Side-chain requirements for an antibody Fv against the glycine cleavage system H protein

A surface that interleaves carboxylates with exposed nonpolar side chains asks a binder to cover the nonpolar groups without stranding the charges beside them. The site considered here, on the lipoyl-binding domain of the glycine cleavage system H protein of Listeria monocytogenes serovar 1/2a, is such a surface, with valines, a phenylalanine and a lysine set among acidic residues.

Target sequence: SYVIGITDFAQDQLGDIVFVELPEVGDTVTKGDSIGSIESVKTVSDFYAPVTGKVVAVNETLEDEPELINSNPYDTGWILKLE

Starting Fv: VH: EVQLEQSGAELMKPGASVKISCKATGYTDTDYLIEWIKQRPGHSLEWIGEIFIGDGETYYNEKVKGKVTFTADASSNTAYMQLSSLTSEDSAVYYCARSYGPIDYWGQGTTLTVSS VL: DIELTQSPATLSVTPGDSVSLSCRASQSISSRLHWYQQKSHESPRLLIKYAKRLASGIPSRFSGSGSGTDFTLSINSVETEDFGVYFCQQKRDHTSTFGGGTKLDIK

Predicted structure:
């Protein structure tokens, strides 16, 4: 299984994160597909499946606290899990 | 308390230009967008465009390019909208509004009347 | 351009009624749909952000639902201060559109 988060490079280019679009648990995704997006005040950036798999978890905390993607990307700011 | 204070009502003649200001108070952060919205009497809200206060980058509704110019003074936390070559179709209330994602604060509106 | 169609155009109700207002997008906008209330002679105010998140200070009788193209604003037990016009807005990547509005009138 894989835990998906934002890279340090991408987060440095984004301002404050105000919304994240997550896939649904149970969705099947193909490597390279756009599987969601991250919206800052200034820009919207898609993020892509690194492997083909099934979404088994999404970080529901990001609905209320999307800023965790920036502020704690390697811990509480995880986005989703694939298997 | 965040507030957006717009400049007062304007009565203008066709062909003139007008500049409407929008001063933000109650915070000093410049990492936000100021939206400009037009509302003619009895009509819906029409998005004109937006400006990012931090760097002055502007984005316009395609329908108004050439008519509208946005500027900003980050040091005074003030945004401006200039309308040129006024016609009666420009008569409306104009709102500035702060967006941080959705629009969370609206100015009080500036009424523009264009008549001969 | 993404078009937002609100229905009905006018809705007449008695205080205490529960109502639903519709906003339909011409193409999928995910959950990037916001709702605003505008009372007579006032500026709009934010009610619901991202389809279903209640804005700060907004009474819990307001709620939002939907994703993709079909969105609903619900008011449970309308109060007299709720009469006015309700607008939906889509906003993404430096472009935005408003719906035509639904006027909520006293019956």
């Amino acid at each position: 299984s894989y835990v998906i988060g934002i890279t340090d490079f991408a987060q440095d280019q984004l301002g404050d994160i105000v919304f994240v679009e997550l896939p649904e648990v149970g969705d099947t995704v193909t490597k390279g597909d756009s599987i969601g997006s991250i919206e800052s005040v200034k820009t919207v950036s898609d993020f892509y499946a690194p492997v083909t798999g099934k979404v088994v978890a999404v970080n529901e905390t990001l609905e209320d606290e999307p800023e965790l993607i920036n502020s704690n990307p390697y811990d509480t700011g995880w986005i989703l899990k694939l298997e | 308390e965040v507030q957006l204070e717009q400049s007062g009502a304007e009565l203008m003649k066709p062909g003139a230009s007008v500049k409407i200001s929008c001063k933000a108070t109650g915070y000093t952060d410049t990492d936000y967008l100021i939206e400009w919205i037009k509302q003619r009497p009895g009509h819906s809200l029409e998005w004109i465009g937006e400006i990012f206060i931090g760097d002055g980058e502007t984005y316009y509704n395609e329908k108004v390019k050439g008519k509208v110019t946005f500027t900003a003074d980050a040091s005074s936390n003030t945004a401006y909208m200039q309308l040129s070559s006024l016609t009666s179709e420009d008569s409306a209330v104009y709102y500035c509004a702060r967006s941080y994602g959705p629009i969370d604060y609206w100015g009080q509106g500036t009424t523009l009347t264009v008549s001969s | 351009d993404i078009e937002l169609t609100q229905s009905p155009a006018t809705l007449s109700v008695t205080p205490g009624d529960s109502v639903s207002l519709s906003c339909r997008a011409s193409q999928s906008i995910s959950s990037r749909l916001h709702w605003y209330q505008q009372k007579s002679h006032e500026s709009p105010r934010l009610l619901i952000k991202y389809a279903k998140r209640l804005a700060s200070g907004i009474p819990s009788r307001f709620s939002g639902s939907g994703s993709g193209t079909d969105f609903t604003l619900s008011i449970n037990s309308v109060e007299t201060e709720d009469f006015g016009v309700y607008f939906c807005q889509q906003k993404r990547d430096h472009t935005s559109t408003f719906g035509g509005g639904t006027k909520l009138d006293i019956k």

All structures and binding outcomes below come from computational prediction, and none has been measured. Numbering is sequential along each chain, not by an antibody scheme. Binder residues are marked heavy or light, and all others belong to the target. Each mutant is made from and compared with the working design, the best so far, which is initially the starting Fv.

The first mutant combines heavy Y to N at position 32, heavy L to I at position 33 and light Y to P at position 50. Heavy Y32 grazes target V41, heavy L33 rests against it, and light Y50 lies on F19. Predicted target engagement is greatly reduced, and the mutant is dropped. No reliable bound arrangement emerges. Proline may remove aromatic packing and distort CDR-L2, but its effect cannot be separated from the others.

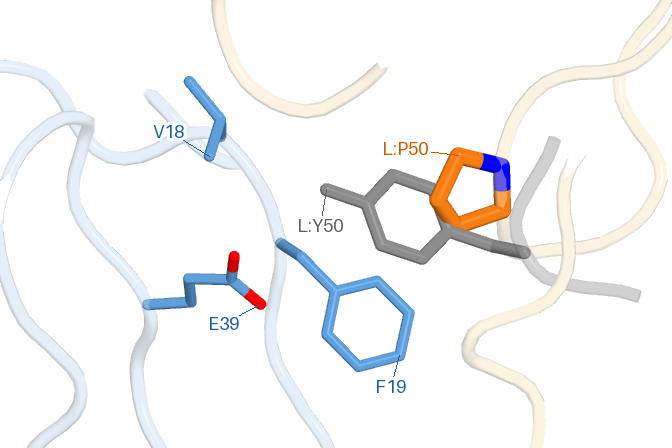
Light Y to P at position 50 near target V18, F19 and E39, with the old side chain gray, the new one orange and target residues blue. Throughout, dashed lines are the polar contacts of just the one model drawn; only those that persist from model to model count as bonds in the text.

Heavy D31, in CDR-H1, sits near the like charge of target D16. Given D to N at this position, the binder is expected to bind much as before, and the mutation is not kept. The amide hydrogen bonds to D16, but relieving this repulsion appears to be worth little alone.

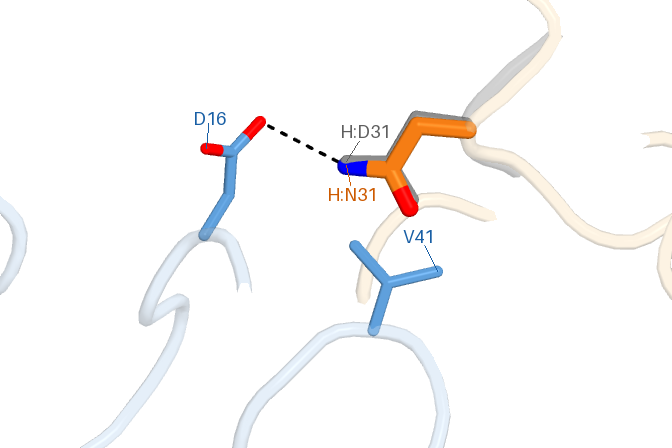
Heavy D to N at position 31, with target D16 and V41.

If heavy D to E at position 31 is introduced instead, lengthening the acid beside D16, the target is predicted to find an essentially unchanged partner. The glutamate only brushes V41, perhaps turning its charge toward solvent. The working design stands.

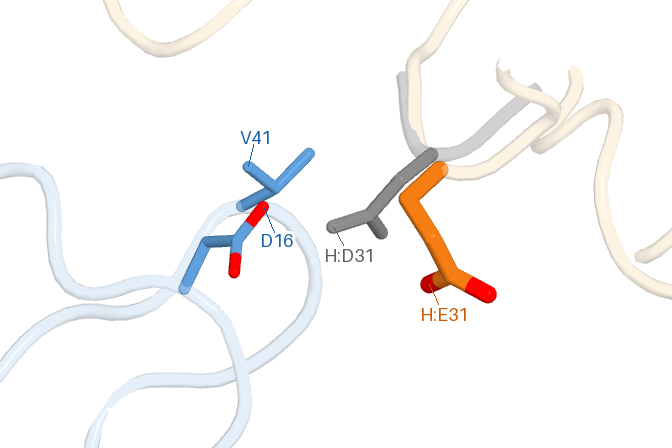
Heavy D to E at position 31, with target D16 and V41.

The next mutant carries heavy F to M at position 52, S to A at position 99 and G to Q at position 101. The original residues respectively lean on K42, graze V41 and graze V18. Computed engagement is comparable to that of the working design, which is retained. Methionine and alanine reproduce the old contacts, while glutamine settles against V18 without evident net benefit.

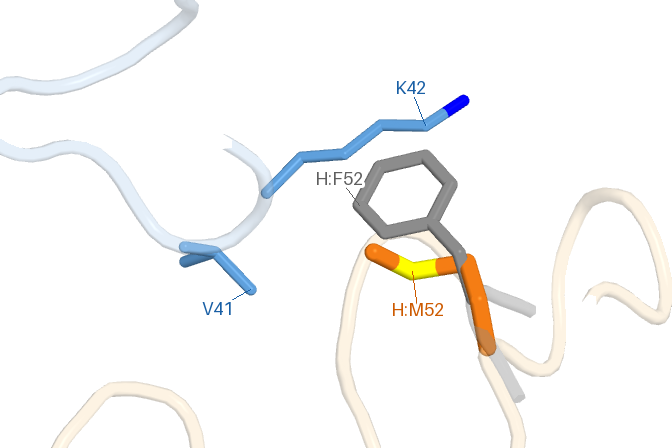
Heavy F to M at position 52, with target V41 and K42.

Light S31, in CDR-L1, lies against F19. With S to G at this position, the binder is predicted to bind no differently, so serine stays. Glycine scarcely reaches F19, suggesting that the serine contact contributes little.

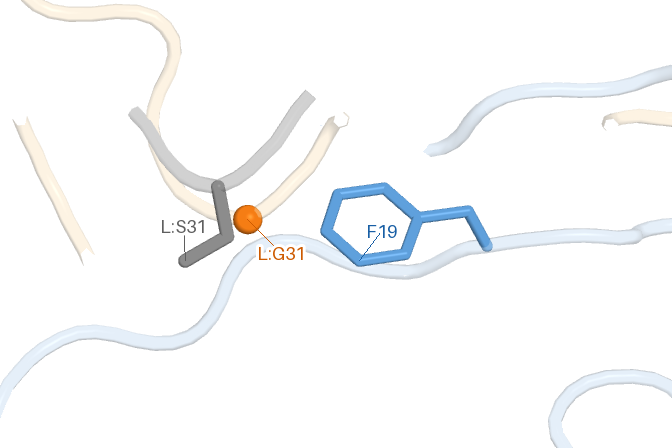
Light S to G at position 31, with target F19.

Another mutant joins heavy L to N at position 33, heavy F to D at position 52 and light R to K at position 32. The old heavy residues cover V41 and K42, while light R32 contacts F19, hydrogen bonds to S37 and forms salt bridges with E21 and E39. The target is predicted to find this a far looser partner, and it is discarded. The complex cannot be modelled with confidence, although stripping nonpolar cover from V41 and K42 is a plausible contributor.

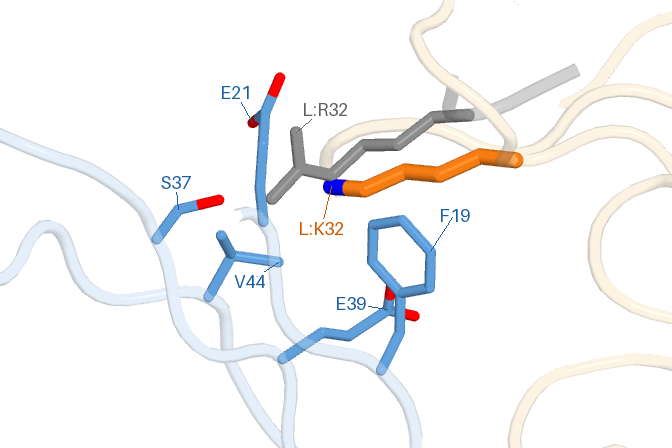
Light R to K at position 32, with target F19, E21, S37, E39 and V44.

Light R to Y at position 32 replaces the same arginine, with its contacts to F19, E21, S37 and E39. Predicted engagement improves, and this mutant becomes the working design. Tyrosine gives up both salt bridges but keeps the S37 hydrogen bond and spreads across F19, S37, E39 and V44. Light S31 gains hydrogen bonds to E21 and light Y50 gains one to E39, while light S30 loses its packing against E21. The ring probably fits this partly nonpolar strand surface better, with its neighbors satisfying the acids.

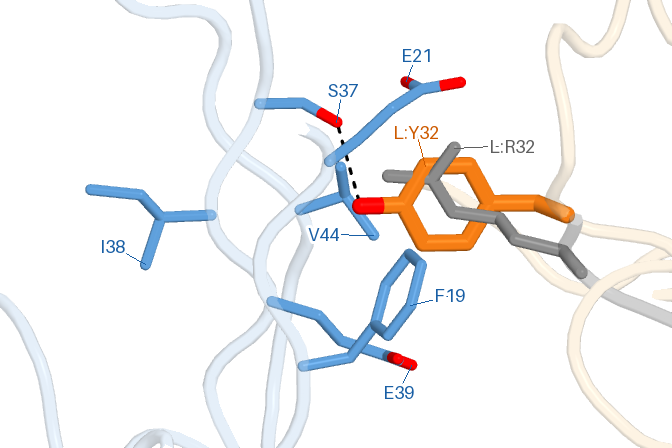
Light R to Y at position 32, with target F19, E21, S37, E39 and V44.

Heavy D to N at position 31 is next combined with heavy F to H at position 52 and light S to L at position 31. Beforehand, the aspartate lies near D16, the phenylalanine covers V41 and K42, and the serine hydrogen bonds to E21. Given these mutations, the binder is expected to bind better, and all three are carried forward. Heavy N31 hydrogen bonds to D16 and heavy H52 rests on K42. Light L31 only skims F19 and E21, and both light positions 30 and 31 lose their hydrogen bonds to E21. The asparagine made little difference alone in the earlier background, and no single mutation can be credited.

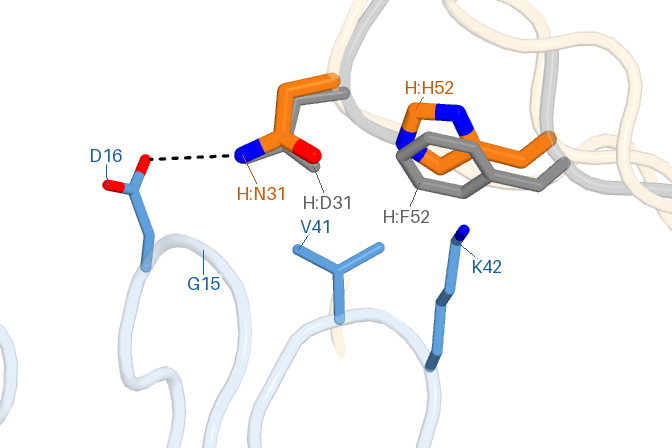
Heavy D to N at position 31 and F to H at position 52, with target D16, V41 and K42.

The following mutant has heavy Y to F at position 32, heavy D to G at position 55 and light S to N at position 30. Heavy D55 forms a salt bridge with K42, whereas the tyrosine and serine lightly touch V41 and E21, respectively. The target is predicted to find a looser partner, and the mutant is set aside. Phenylalanine still grazes V41, and asparagine packs against and hydrogen bonds to E21, but glycine makes no lasting contact. Loss of the salt bridge may outweigh the gain at E21.

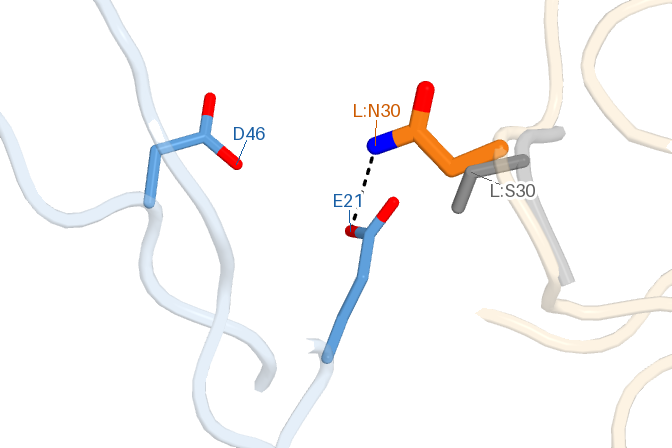
Light S to N at position 30, with target E21 and D46.

Light R to K at position 53 alters a CDR-L2 residue that lies against the helical residue E63 and hydrogen bonds to its backbone. Modelled engagement is comparable, and arginine is retained. Lysine makes only glancing contact with F19 and E63, a loss possibly offset by a new hydrogen bond from light D93 to T43.

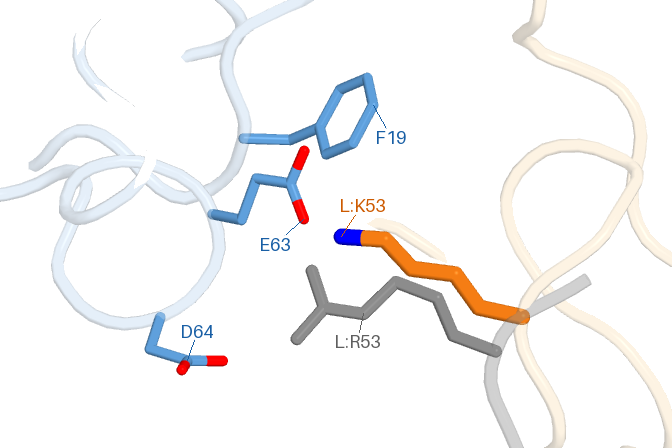
Light R to K at position 53, with target F19, E63 and D64.

Heavy N to W at position 31, Y to M at position 32 and H to D at position 52 together replace a hydrogen bond to D16, a marginal contact with V41 and packing against K42. So mutated, the binder is expected to bind worse, and the working design stands. Tryptophan lies across D16, V41 and K42, but neither methionine nor aspartate holds a contact. Aspartate may be too short and polar to cover the lysine, despite its complementary charge.

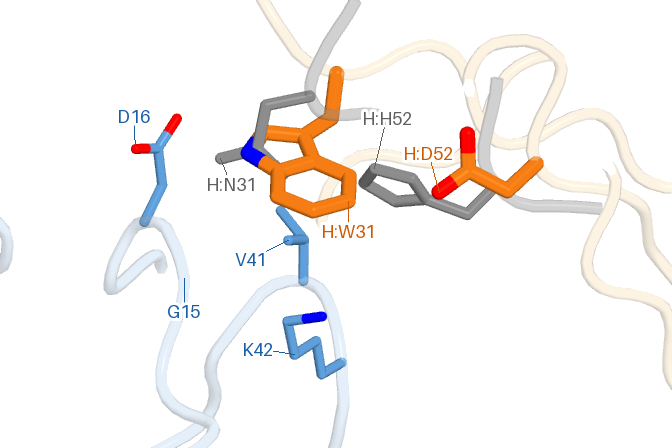
Heavy N to W at position 31 and H to D at position 52, with target D16, V41 and K42.

Heavy N to D at position 31, heavy H to F at position 52 and light Y to R at position 32 restore three starting residues. The outgoing side chains engage D16, K42 and the patch of F19, S37, E39 and V44, respectively. The target is predicted to find a looser partner, so the reversions are not adopted. Phenylalanine still covers K42, arginine regains its salt bridges and light R53 reaches D64. However, like charge returns beside D16, light Y50 loses its hydrogen bond to E39 and light R92 loses its salt bridge with D46, any of which may contribute.

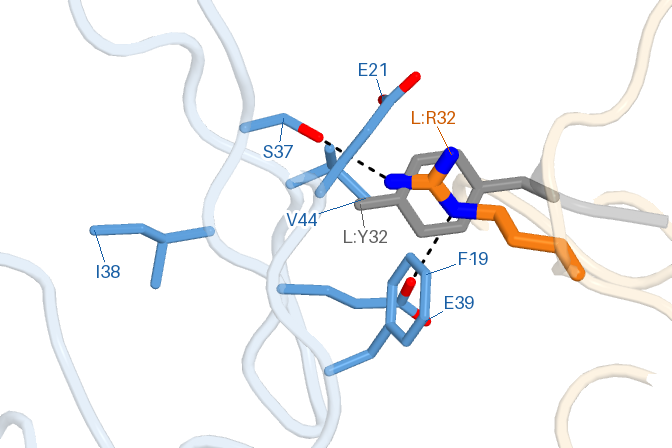
Light Y to R at position 32 in the triple mutant, with target F19, E21, S37, E39 and V44.

Light Y to R at position 32 is then made alone, removing the ring that covers F19, E39 and V44 and hydrogen bonds to S37. Predicted engagement is reduced, and tyrosine stays. Arginine pairs with E21 and E39, bonds to S37 and touches V44, but no longer covers F19. Light S30 and light Y50 add contacts with E21 and E39, respectively. Broad aromatic packing again seems more valuable here than charge pairing.

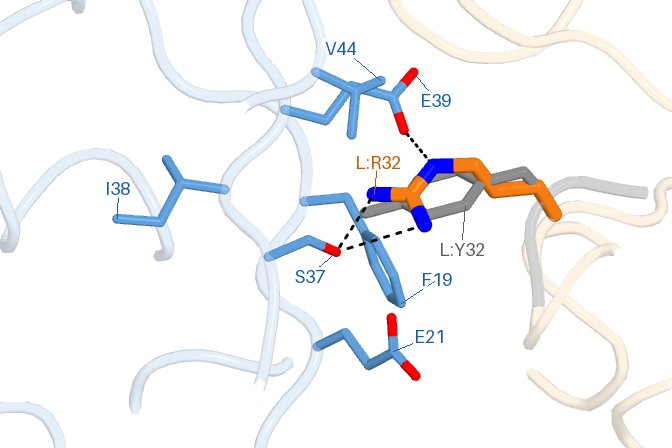
Light Y to R at position 32 alone, with target F19, E21, S37, E39 and V44.

Light H94, in CDR-L3, hydrogen bonds to the backbone of K42. Given H to E at this position, the binder is expected to bind better, and the mutation joins the working design. Glutamate loses that bond and merely brushes T43, while heavy E57 gains packing against K42. The direct contacts do not explain the gain, though added negative charge near the lysine may help.

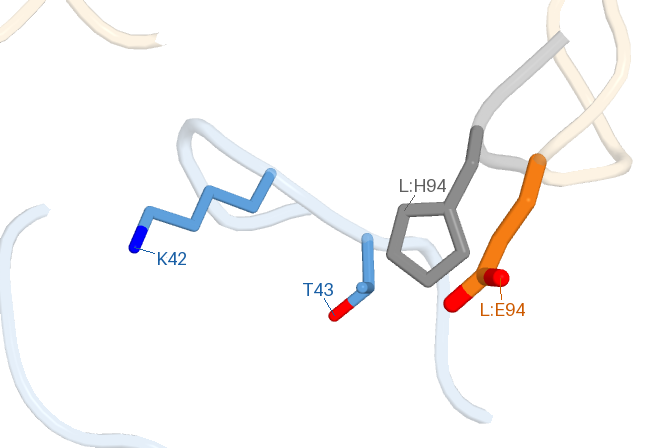
Light H to E at position 94, with target K42 and T43.

In this background, light R53 rests on F19 and hydrogen bonds to the E63 backbone. If R to K at position 53 is introduced again, the target is predicted to find an essentially unchanged partner, and arginine is kept. Lysine preserves the backbone bond without the F19 packing, suggesting that either cation serves.

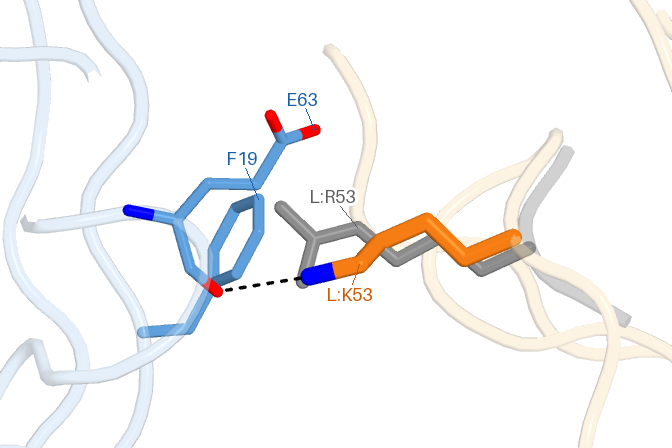
Light R to K at position 53, with target F19 and E63.

The best design overall carries heavy N31 and H52 with light L31, Y32 and E94. It is predicted to bind far better than the starting Fv, with moderate confidence in the modelled interface.

Final Fv: VH: EVQLEQSGAELMKPGASVKISCKATGYTDTNYLIEWIKQRPGHSLEWIGEIHIGDGETYYNEKVKGKVTFTADASSNTAYMQLSSLTSEDSAVYYCARSYGPIDYWGQGTTLTVSS VL: DIELTQSPATLSVTPGDSVSLSCRASQSISLYLHWYQQKSHESPRLLIKYAKRLASGIPSRFSGSGSGTDFTLSINSVETEDFGVYFCQQKRDETSTFGGGTKLDIK

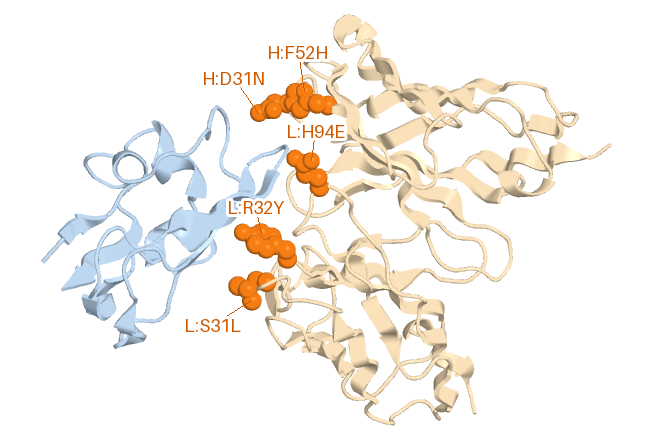
The final complex, with the target pale blue, the binder pale orange and side chains that differ from the start as orange spheres.

The predictions favor a binder that covers two neighboring patches. On the strands, light Y32 and light Y50 supply rings against F19 and hydrogen bonds to S37 and E39, with tyrosine over arginine at light position 32 the best-supported preference. Light L31 adds nonpolar cover, light R92 spans V44 and D46, and either R or K suits light position 53 beside E63. At the loop bearing V41 and K42, the favored arrangement has packing from heavy L33, H52 and Y100, salt bridges to the lysine from heavy D55 and E57, and glutamate at light position 94. Heavy N31 and Y100 offer neutral hydrogen bonds to D16. The predictions disfavor trading aromatic cover for salt bridges at light position 32 simply because the target is acidic. Less certainly, since these appear only in combined mutants, they also argue against proline at light position 50, asparagine at heavy position 33, aspartate at heavy position 52 and removal of the acid at heavy position 55.